# A nanobody against shikimate kinase: the interface, swap by swap

The starting design was a 113-residue nanobody set against a helical face of shikimate kinase from Lactobacillales. Every structure and binding outcome described here was computed, not measured.

Target: MKENIVLIGMPGSGKSTLARMLSNKLRMPMIDLDTEIETYTQKEISQLFEIGESHFRDIETEVAKKFALKKNLIISTGGGIILREENMRALQKNGIVIFLNRHIEKISDDVQIATRPLLKDGVERLQKLYVERIDLYHKYAHITIENNDNLIMALNEIIEALNAYVQKGTANEI

Starting design: DVQLQASGGGSVQAGGSLRLSCVASQNISDLQYMGWYRQVPGSQRERVALIALKYTYSAGSVEGRFTISRDNAKNSIYLQMNNLKPEDSAVYYCRAYKRRFYWGQGTQVTVSS

Folding the sequences together gives this model.
Amino acid sequence: MKENIVLIGMPGSGKSTLARMLSNKLRMPMIDLDTEIETYTQKEISQLFEIGESHFRDIETEVAKKFALKKNLIISTGGGIILREENMRALQKNGIVIFLNRHIEKISDDVQIATRPLLKDGVERLQKLYVERIDLYHKYAHITIENNDNLIMALNEIIEALNAYVQKGTANEI
Amino acid sequence: DVQLQASGGGSVQAGGSLRLSCVASQNISDLQYMGWYRQVPGSQRERVALIALKYTYSAGSVEGRFTISRDNAKNSIYLQMNNLKPEDSAVYYCRAYKRRFYWGQGTQVTVSS
């Protein structure tokens, strides 16, 4: 039985917030892989990227594999976790991968409000990443949850989808 | 439920051009994204191009030659294919996402030497 819950999705899709809500509701511990990378390296994510993206991705893979071996854990991932198949194979072994799918226009609106007007290029970069990555999120997800309205609705949909996923697995074992 | 109708395939000489069209049964502004995929017999479907809002992606193998566009008033997306090569011969499919994937029927593109 898969015992971990792994959240994937774009920056701004609500991964960390829903991971915390899910942790409280299910009484499961949670971690944020980017926070764990920062703890492990004693460097901020931006500092790791200054060394090189491949350097960051190597560390991300190492940390992801470490936490993928745990059980009964909610894992919130960075937006680029899906760029390496080995990350996803490791996370999928003990975990149910949930893609939090938020419309790019809603993510863009939130960033625009929070960062006006100094980061217009950041919003355009985010939208470009979206078209580059969206098929990878779908490829690796066991469950897709639409997060376009409110977080309570998304939380309830996650719980319903997890229950349905477990029921299918249990039926197949009988 | 979203239905997609692809058209515009055909035979063309290498170096030629074709324009594929895909018409949706619903307002395409309600779709999260759409794209074009192609398949050669015995291979998996591969993504050729994708459009979400005004932002587009093209696969490296077609970059600079193929352009995806959309026309909300006609509920359509297009694939303009220029400088066609024999290796572009395939069945081309349009796809849309709205809570789930919807595929159009394929349209054959054949590029002769």

Numbering runs sequentially along each chain, without an antibody scheme. Asn101 and all higher-numbered residues named here belong to the target; the rest, including Phe101 and its replacements, belong to the binder.

CDR2 lay across the target's Tyr130, Val131 and Ile134, with Leu53 reaching Ile104. Framework residues Tyr37 and Arg47 joined Arg95 of CDR3 around the target's Asp135. Tyr33, Tyr97 and Phe101 gathered at its His138. Each mutant was made from, and compared with, the best design so far, called the parent.

## The CDR1 edge and the CDR2 loop

Relative to the starting design, a mutant with Gln32 to Asp and Phe101 to Ile was predicted to bind better, and it became the parent. Asp32 kept the hydrogen bond to the target's Asn101 and traded one to Tyr130 for one to His103, despite the like charge of Glu146 nearby. Ile101 rested on His138 as Phe had. Neither swap could be credited alone.

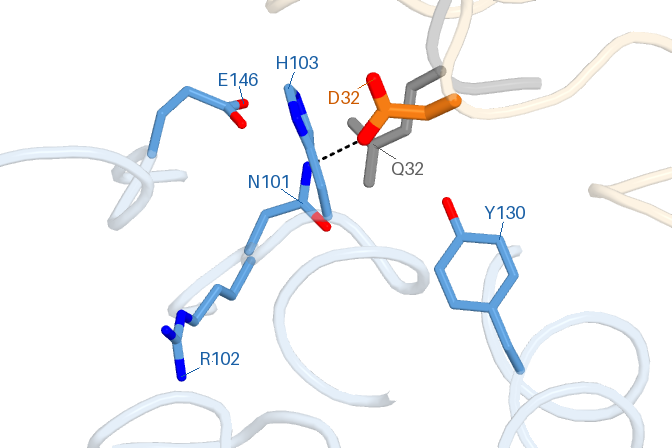
Gln32 to Asp near the target's Asn101, His103 and Glu146, with the old side chain gray, the new one orange and target residues blue. Here and below, any dashes link polar atoms that lie close in one sampled model; only those that persist from model to model count as bonds in the text.

After Leu50 to Asp, Leu53 to Ile, Lys54 to Tyr and Tyr55 to Trp, predicted affinity fell sharply. Positions 50 and 53 let go of the target's Val131, Ile104 and Gln127, while Trp55 shifted toward Tyr130. A carboxylate facing nonpolar Val131 was one plausible cost.

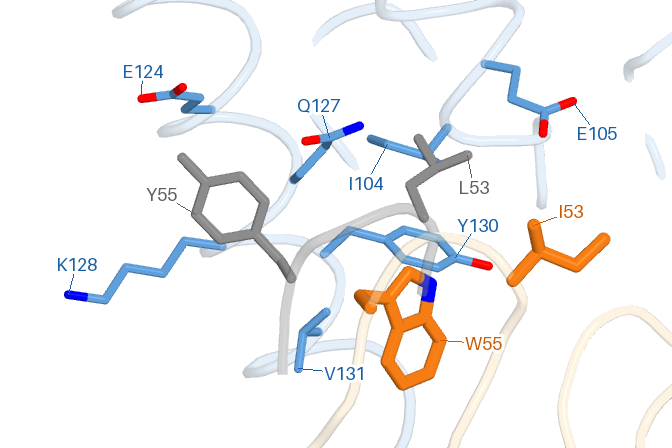
Tyr55 to Trp and Leu53 to Ile beside the target's Ile104, Gln127, Tyr130 and Val131.

Introduced alone, Tyr55 to Ser produced a predicted gain in binding and was carried forward. Serine still met the target's Gln127 and Val131 but no longer Lys128, and Arg47 regained a hydrogen bond to the backbone of Glu132. The smaller side chain may have let the framework settle differently.

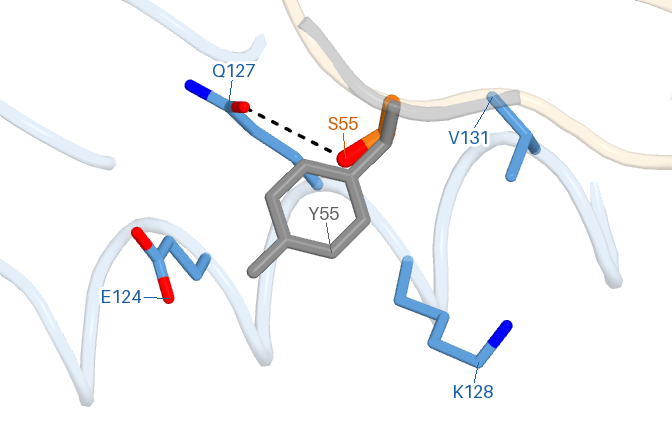
Tyr55 to Ser beside the target's Gln127, Lys128 and Val131.

Carrying Asp32 to Glu, Leu53 to Glu, Ser55 to Tyr and Ser58 to Tyr, the modelled complex appeared far less stable than the parent's. No reliable arrangement emerged. Leu53 had touched the target's Ile104 and Glu105, so glutamate there may have both sacrificed nonpolar packing and met a like charge.

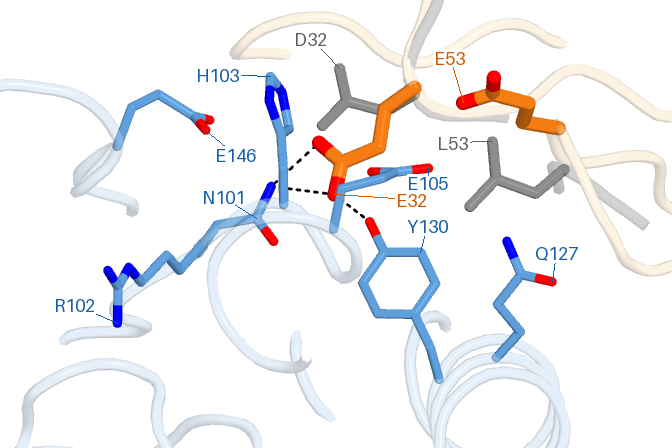
Asp32 to Glu and Leu53 to Glu near the target's Asn101, His103, Glu105 and Glu146.

## The hydrophobic patch and Asp135

With Leu50 to Ile, Leu53 to Gly, Lys54 to Asp and Arg95 to Gln, the binder was expected to bind much less strongly. Glycine gave up Leu53's packing, and Ile50 held the target's Val131 but not Ile134. Neutral Gln95 lost the salt bridge to Asp135, and Arg47's bridge went too, leaving that acid short of charged partners.

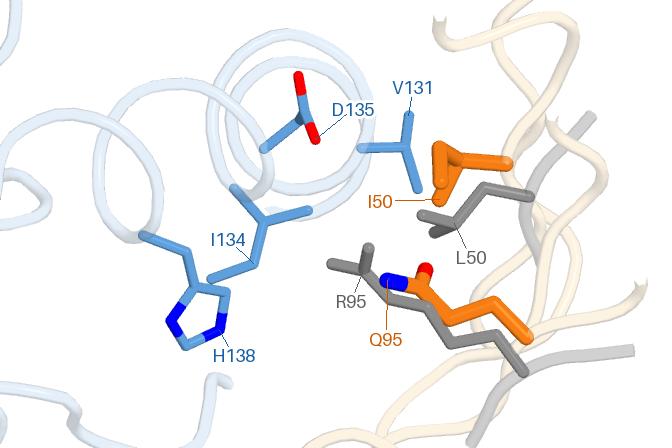
Leu50 to Ile and Arg95 to Gln near the target's Val131, Ile134 and Asp135.

The mutant pairing Leu53 to Trp with Ile101 to Phe was predicted to bind far worse. Trp53 reached the target's Glu105 and Gln127 but missed Ile104, and Asp32 lost its bond to Asn101. Phe101 still lay on His138, as in the starting design, which suggested, without proving, that the bulky indole was the problem.

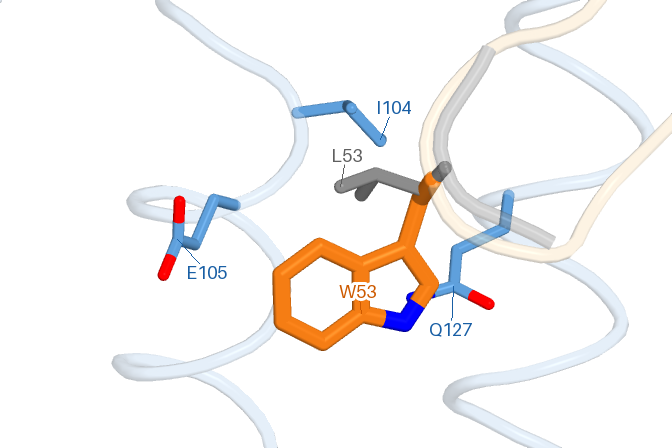
Leu53 to Trp beside the target's Ile104, Glu105 and Gln127.

After Leu50 to Arg alone, the prediction showed a large loss in affinity. The binder could no longer be placed with confidence. Leucine had covered the target's Val131 and Ile134, and a long, charged side chain presumably suited that greasy surface poorly, despite the acids nearby.

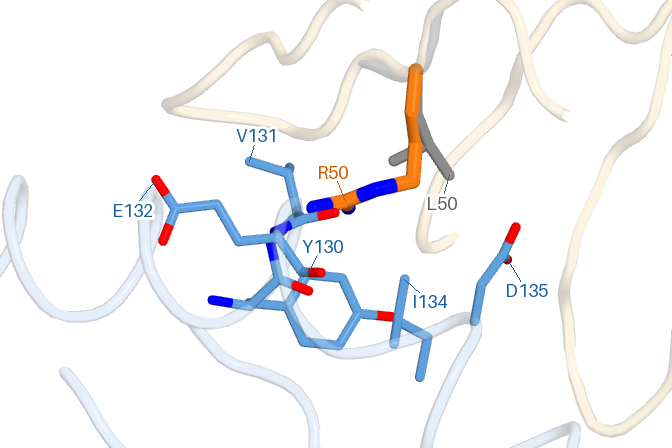
Leu50 to Arg, laid onto the parent's pose, near the target's Val131, Ile134 and Asp135.

Together, Tyr33 to Ile and Ala52 to Gly produced a steep drop in predicted binding. The pose became uncertain. Tyr33 had spanned the target's Tyr130, Ile134 and His138, hydrogen-bonding to the last, while Ala52 touched Tyr130. Isoleucine could not make that bond, and glycine had no methyl to pack.

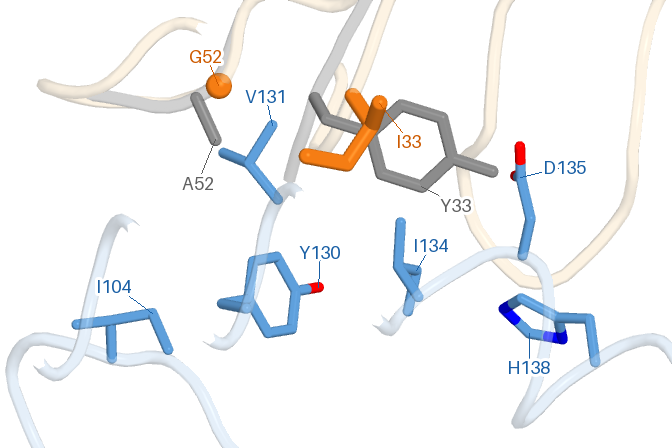
Tyr33 to Ile and Ala52 to Gly near the target's Tyr130, Ile134 and His138.

Carrying Lys54 to Thr, Ser55 to Tyr, Arg95 to His and Tyr97 to His, the computed complex looked much less stable. It had no dependable geometry. Histidine, shorter and mostly neutral, was likely a poor substitute both for Arg95's salt bridge to the target's Asp135 and for Tyr97's hydrogen bond to Glu146.

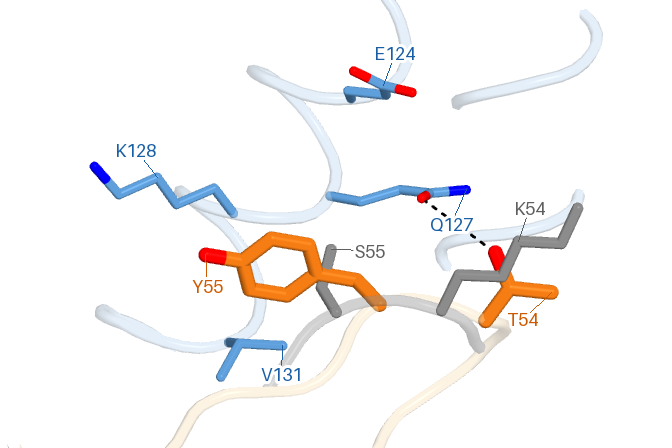
Ser55 to Tyr and Lys54 to Thr beside the target's Glu124, Gln127, Lys128 and Val131.

## Along the Gln127 helix

With Leu31 to Phe and Ser55 to Tyr, the binder was predicted to bind about as strongly as the parent, which was kept. Position 31 stayed clear of the target. Tyr55 recovered Lys128, while Arg47 lost its Glu132 backbone bond and its packing on Asp135. Since Ser55 alone had been a gain, the contacts did not fully explain the tie.

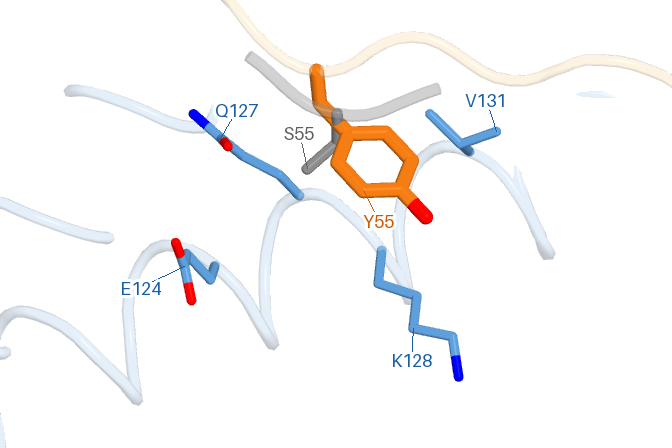
Ser55 to Tyr beside the target's Gln127, Lys128 and Val131.

Relative to the parent, the mutant with Lys54 to Glu and Ser55 to Tyr was expected to bind about the same and was set aside. Tyr55 and Arg47 made much the same trade, though Arg47 also leaned on the target's Val131. Lys54 had only grazed Gln127 and Glu54 made no lasting contact, suggesting that charge mattered little there.

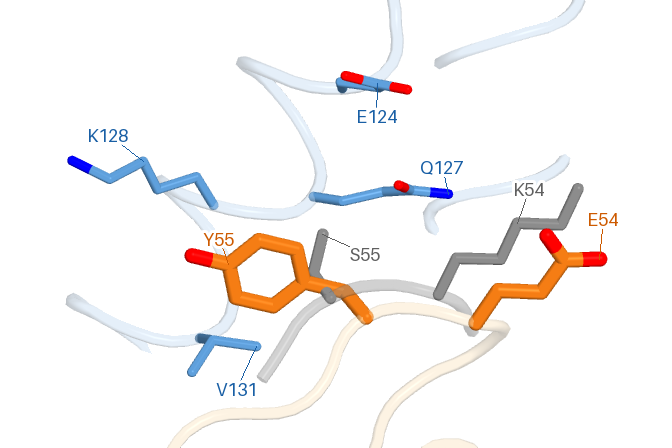
Ser55 to Tyr and Lys54 to Glu near the target's Gln127, Lys128 and Val131.

After Tyr33 to Leu, Ser55 to Pro, Thr56 to Asn and Tyr57 to Gln, modelled affinity dropped steeply. No convincing pose remained. Leu33 lacked the hydroxyl for the target's His138, proline may have distorted CDR2, and Gln57 offered Val131 less nonpolar surface. Any of these could have contributed.

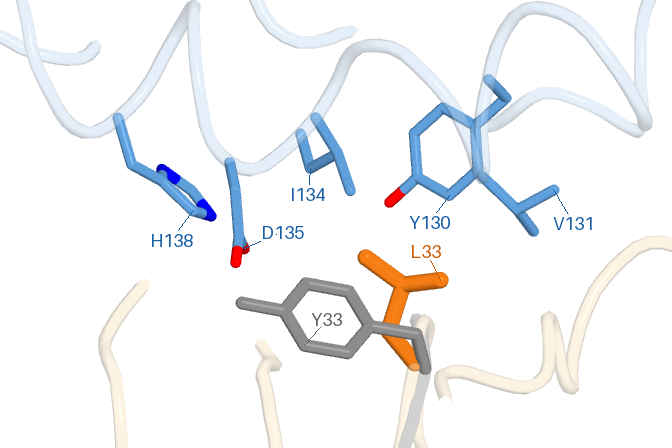
Tyr33 to Leu, laid onto the parent's pose, near the target's Tyr130, Ile134 and His138.

Introducing Leu53 to Met and Tyr57 to Phe produced no net change in predicted binding, so the parent stayed. Flexible, nonpolar Met53 kept the target's Ile104 and Gln127, exchanging Glu105 for Tyr130. Phe57 lay on Val131 and Glu132 as tyrosine had, so that hydroxyl seemed dispensable.

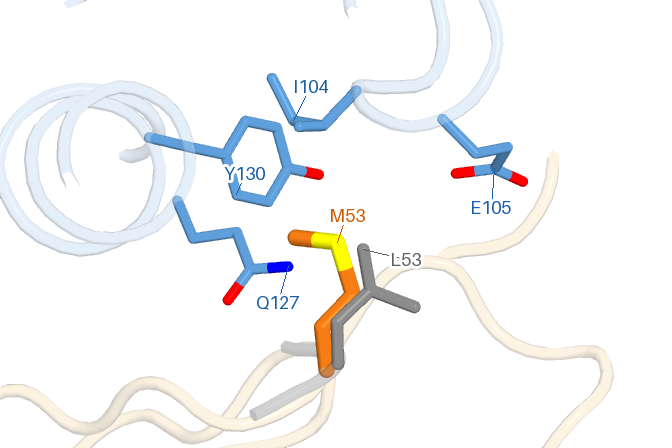
Leu53 to Met beside the target's Ile104, Glu105, Gln127 and Tyr130.

## The His138 flank and the CDR2 rim

Carrying Tyr33 to His and Tyr97 to Ile, the predicted complex appeared far less stable. Its arrangement was unresolved. Both tyrosines had pressed against the target's His138; His33 probably lacked the reach, and Ile97 could not hydrogen-bond to Glu146.

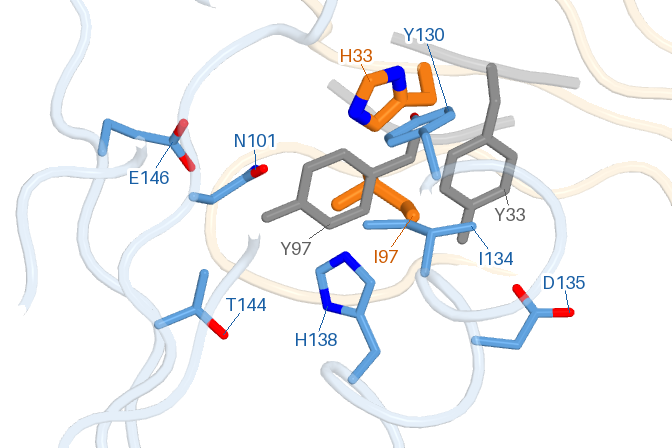
Tyr33 to His and Tyr97 to Ile near the target's Ile134, His138 and Glu146.

With Asp32 to Tyr and Ser55 to Trp, the binder was expected to bind much more weakly. It found no well-defined position. Compact Asp32 had bonded to the target's Asn101 and His103, and large rings there or beside Gln127 may have crowded the interface.

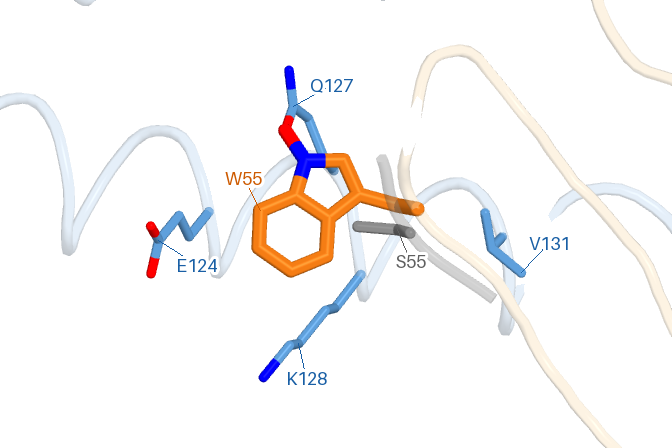
Ser55 to Trp beside the target's Glu124, Gln127, Lys128 and Val131.

The mutant combining Leu50 to Ile, Lys54 to Glu, Ser55 to Tyr and Tyr57 to Met was predicted to bind better, and it became the parent. Tyr55 now stretched across the target's Glu124, Gln127, Lys128 and Val131. Met57 kept Val131 and Glu132, while Ile50 touched only Val131, and Tyr33 and Arg47 shed some contacts. Because Glu54 with Tyr55 had earlier only tied, the gain seemed to need Ile50, Met57 or both, perhaps by letting Tyr55 lie farther along the helix.

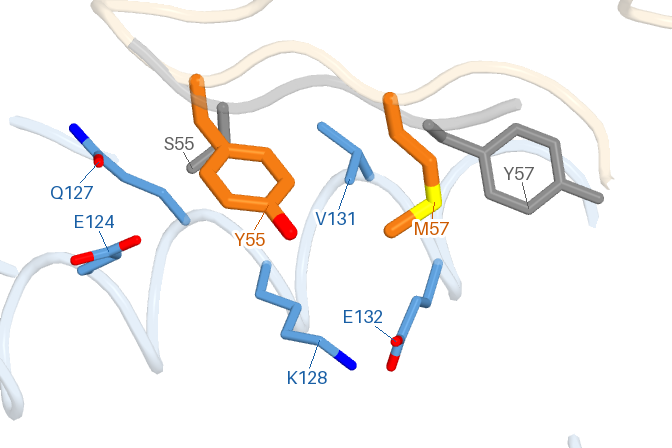
Ser55 to Tyr and Tyr57 to Met beside the target's Glu124, Gln127, Val131 and Glu132.

After Leu53 to Gln, Tyr55 to Leu, Tyr97 to Asp and Ile101 to Val, the computed loss in affinity was large. The binder's placement was unreliable. Gln53 put a polar group where leucine had met the target's Ile104, and Asp97 replaced a hydrogen-bond donor to Glu146 with a potentially repulsive charge.

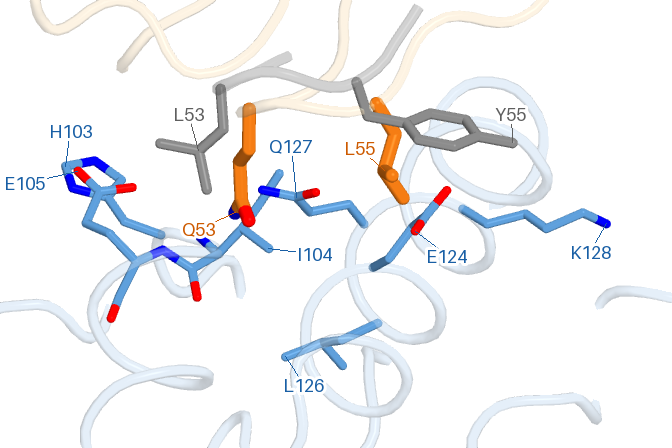
Leu53 to Gln and Tyr55 to Leu, laid onto the parent's pose, near the target's Ile104, Glu124 and Gln127.

Introducing Tyr33 to Trp, Ile50 to Val, Glu54 to Arg and Arg99 to Trp greatly reduced predicted binding. No trustworthy pose was found. Trp99 could not keep Arg99's salt bridge to the target's Glu157, Trp33 may have been too broad beside His138, and Val50 offered Val131 less surface.

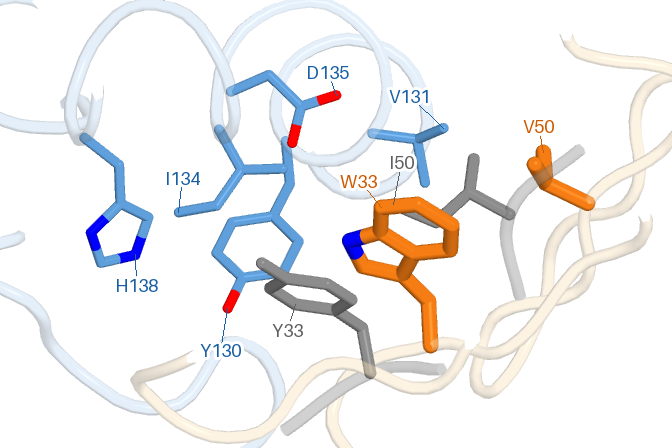
Tyr33 to Trp and Ile50 to Val near the target's Tyr130, Val131, Ile134 and His138.

## What the target favors

The best design differed from the start by Gln32 to Asp, Leu50 to Ile, Lys54 to Glu, Tyr57 to Met and Phe101 to Ile, with position 55 back at tyrosine. It was predicted to bind far better than the start, through a confidently modelled interface.

Final design: DVQLQASGGGSVQAGGSLRLSCVASQNISDLDYMGWYRQVPGSQRERVAIIALEYTMSAGSVEGRFTISRDNAKNSIYLQMNNLKPEDSAVYYCRAYKRRIYWGQGTQVTVSS

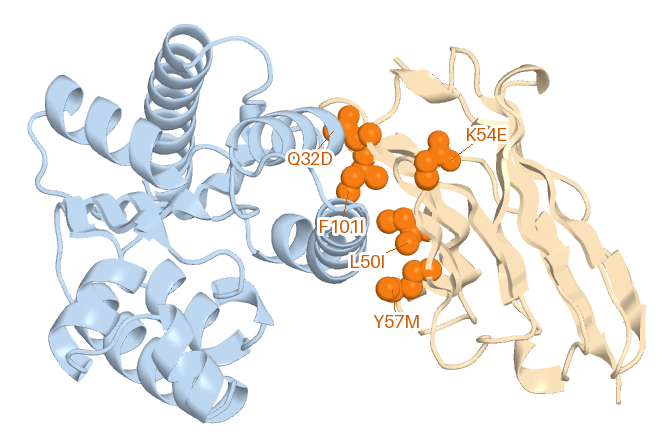
The final complex, with the target pale blue, the binder pale orange and side chains that differ from the start as orange spheres.

The predictions favor a nonpolar center: Leu or Ile at binder position 50 against the target's Val131, Ala52 on Tyr130, and Leu or Met at 53 against Ile104. Position 57 accepts Tyr, Phe or Met. Position 55 works as Ser or Tyr, depending on its neighbors, and 54 takes either Lys or Glu.

Around that center, they favor keeping Arg47, Arg95 and Tyr37 on the target's Asp135, Arg99 near Glu146 and Glu157, and Asp32 bonded to Asn101 and His103. Tyr33 and Tyr97 supply both rings and hydroxyls around His138, with Ile101 alongside.

They disfavor charge at position 50, where arginine alone was very costly. Polar, tiny or bulky residues at 53, tryptophan at 55, and any replacement of Tyr33, Arg95 or Tyr97 also deserve caution, though those swaps were only ever tested alongside others.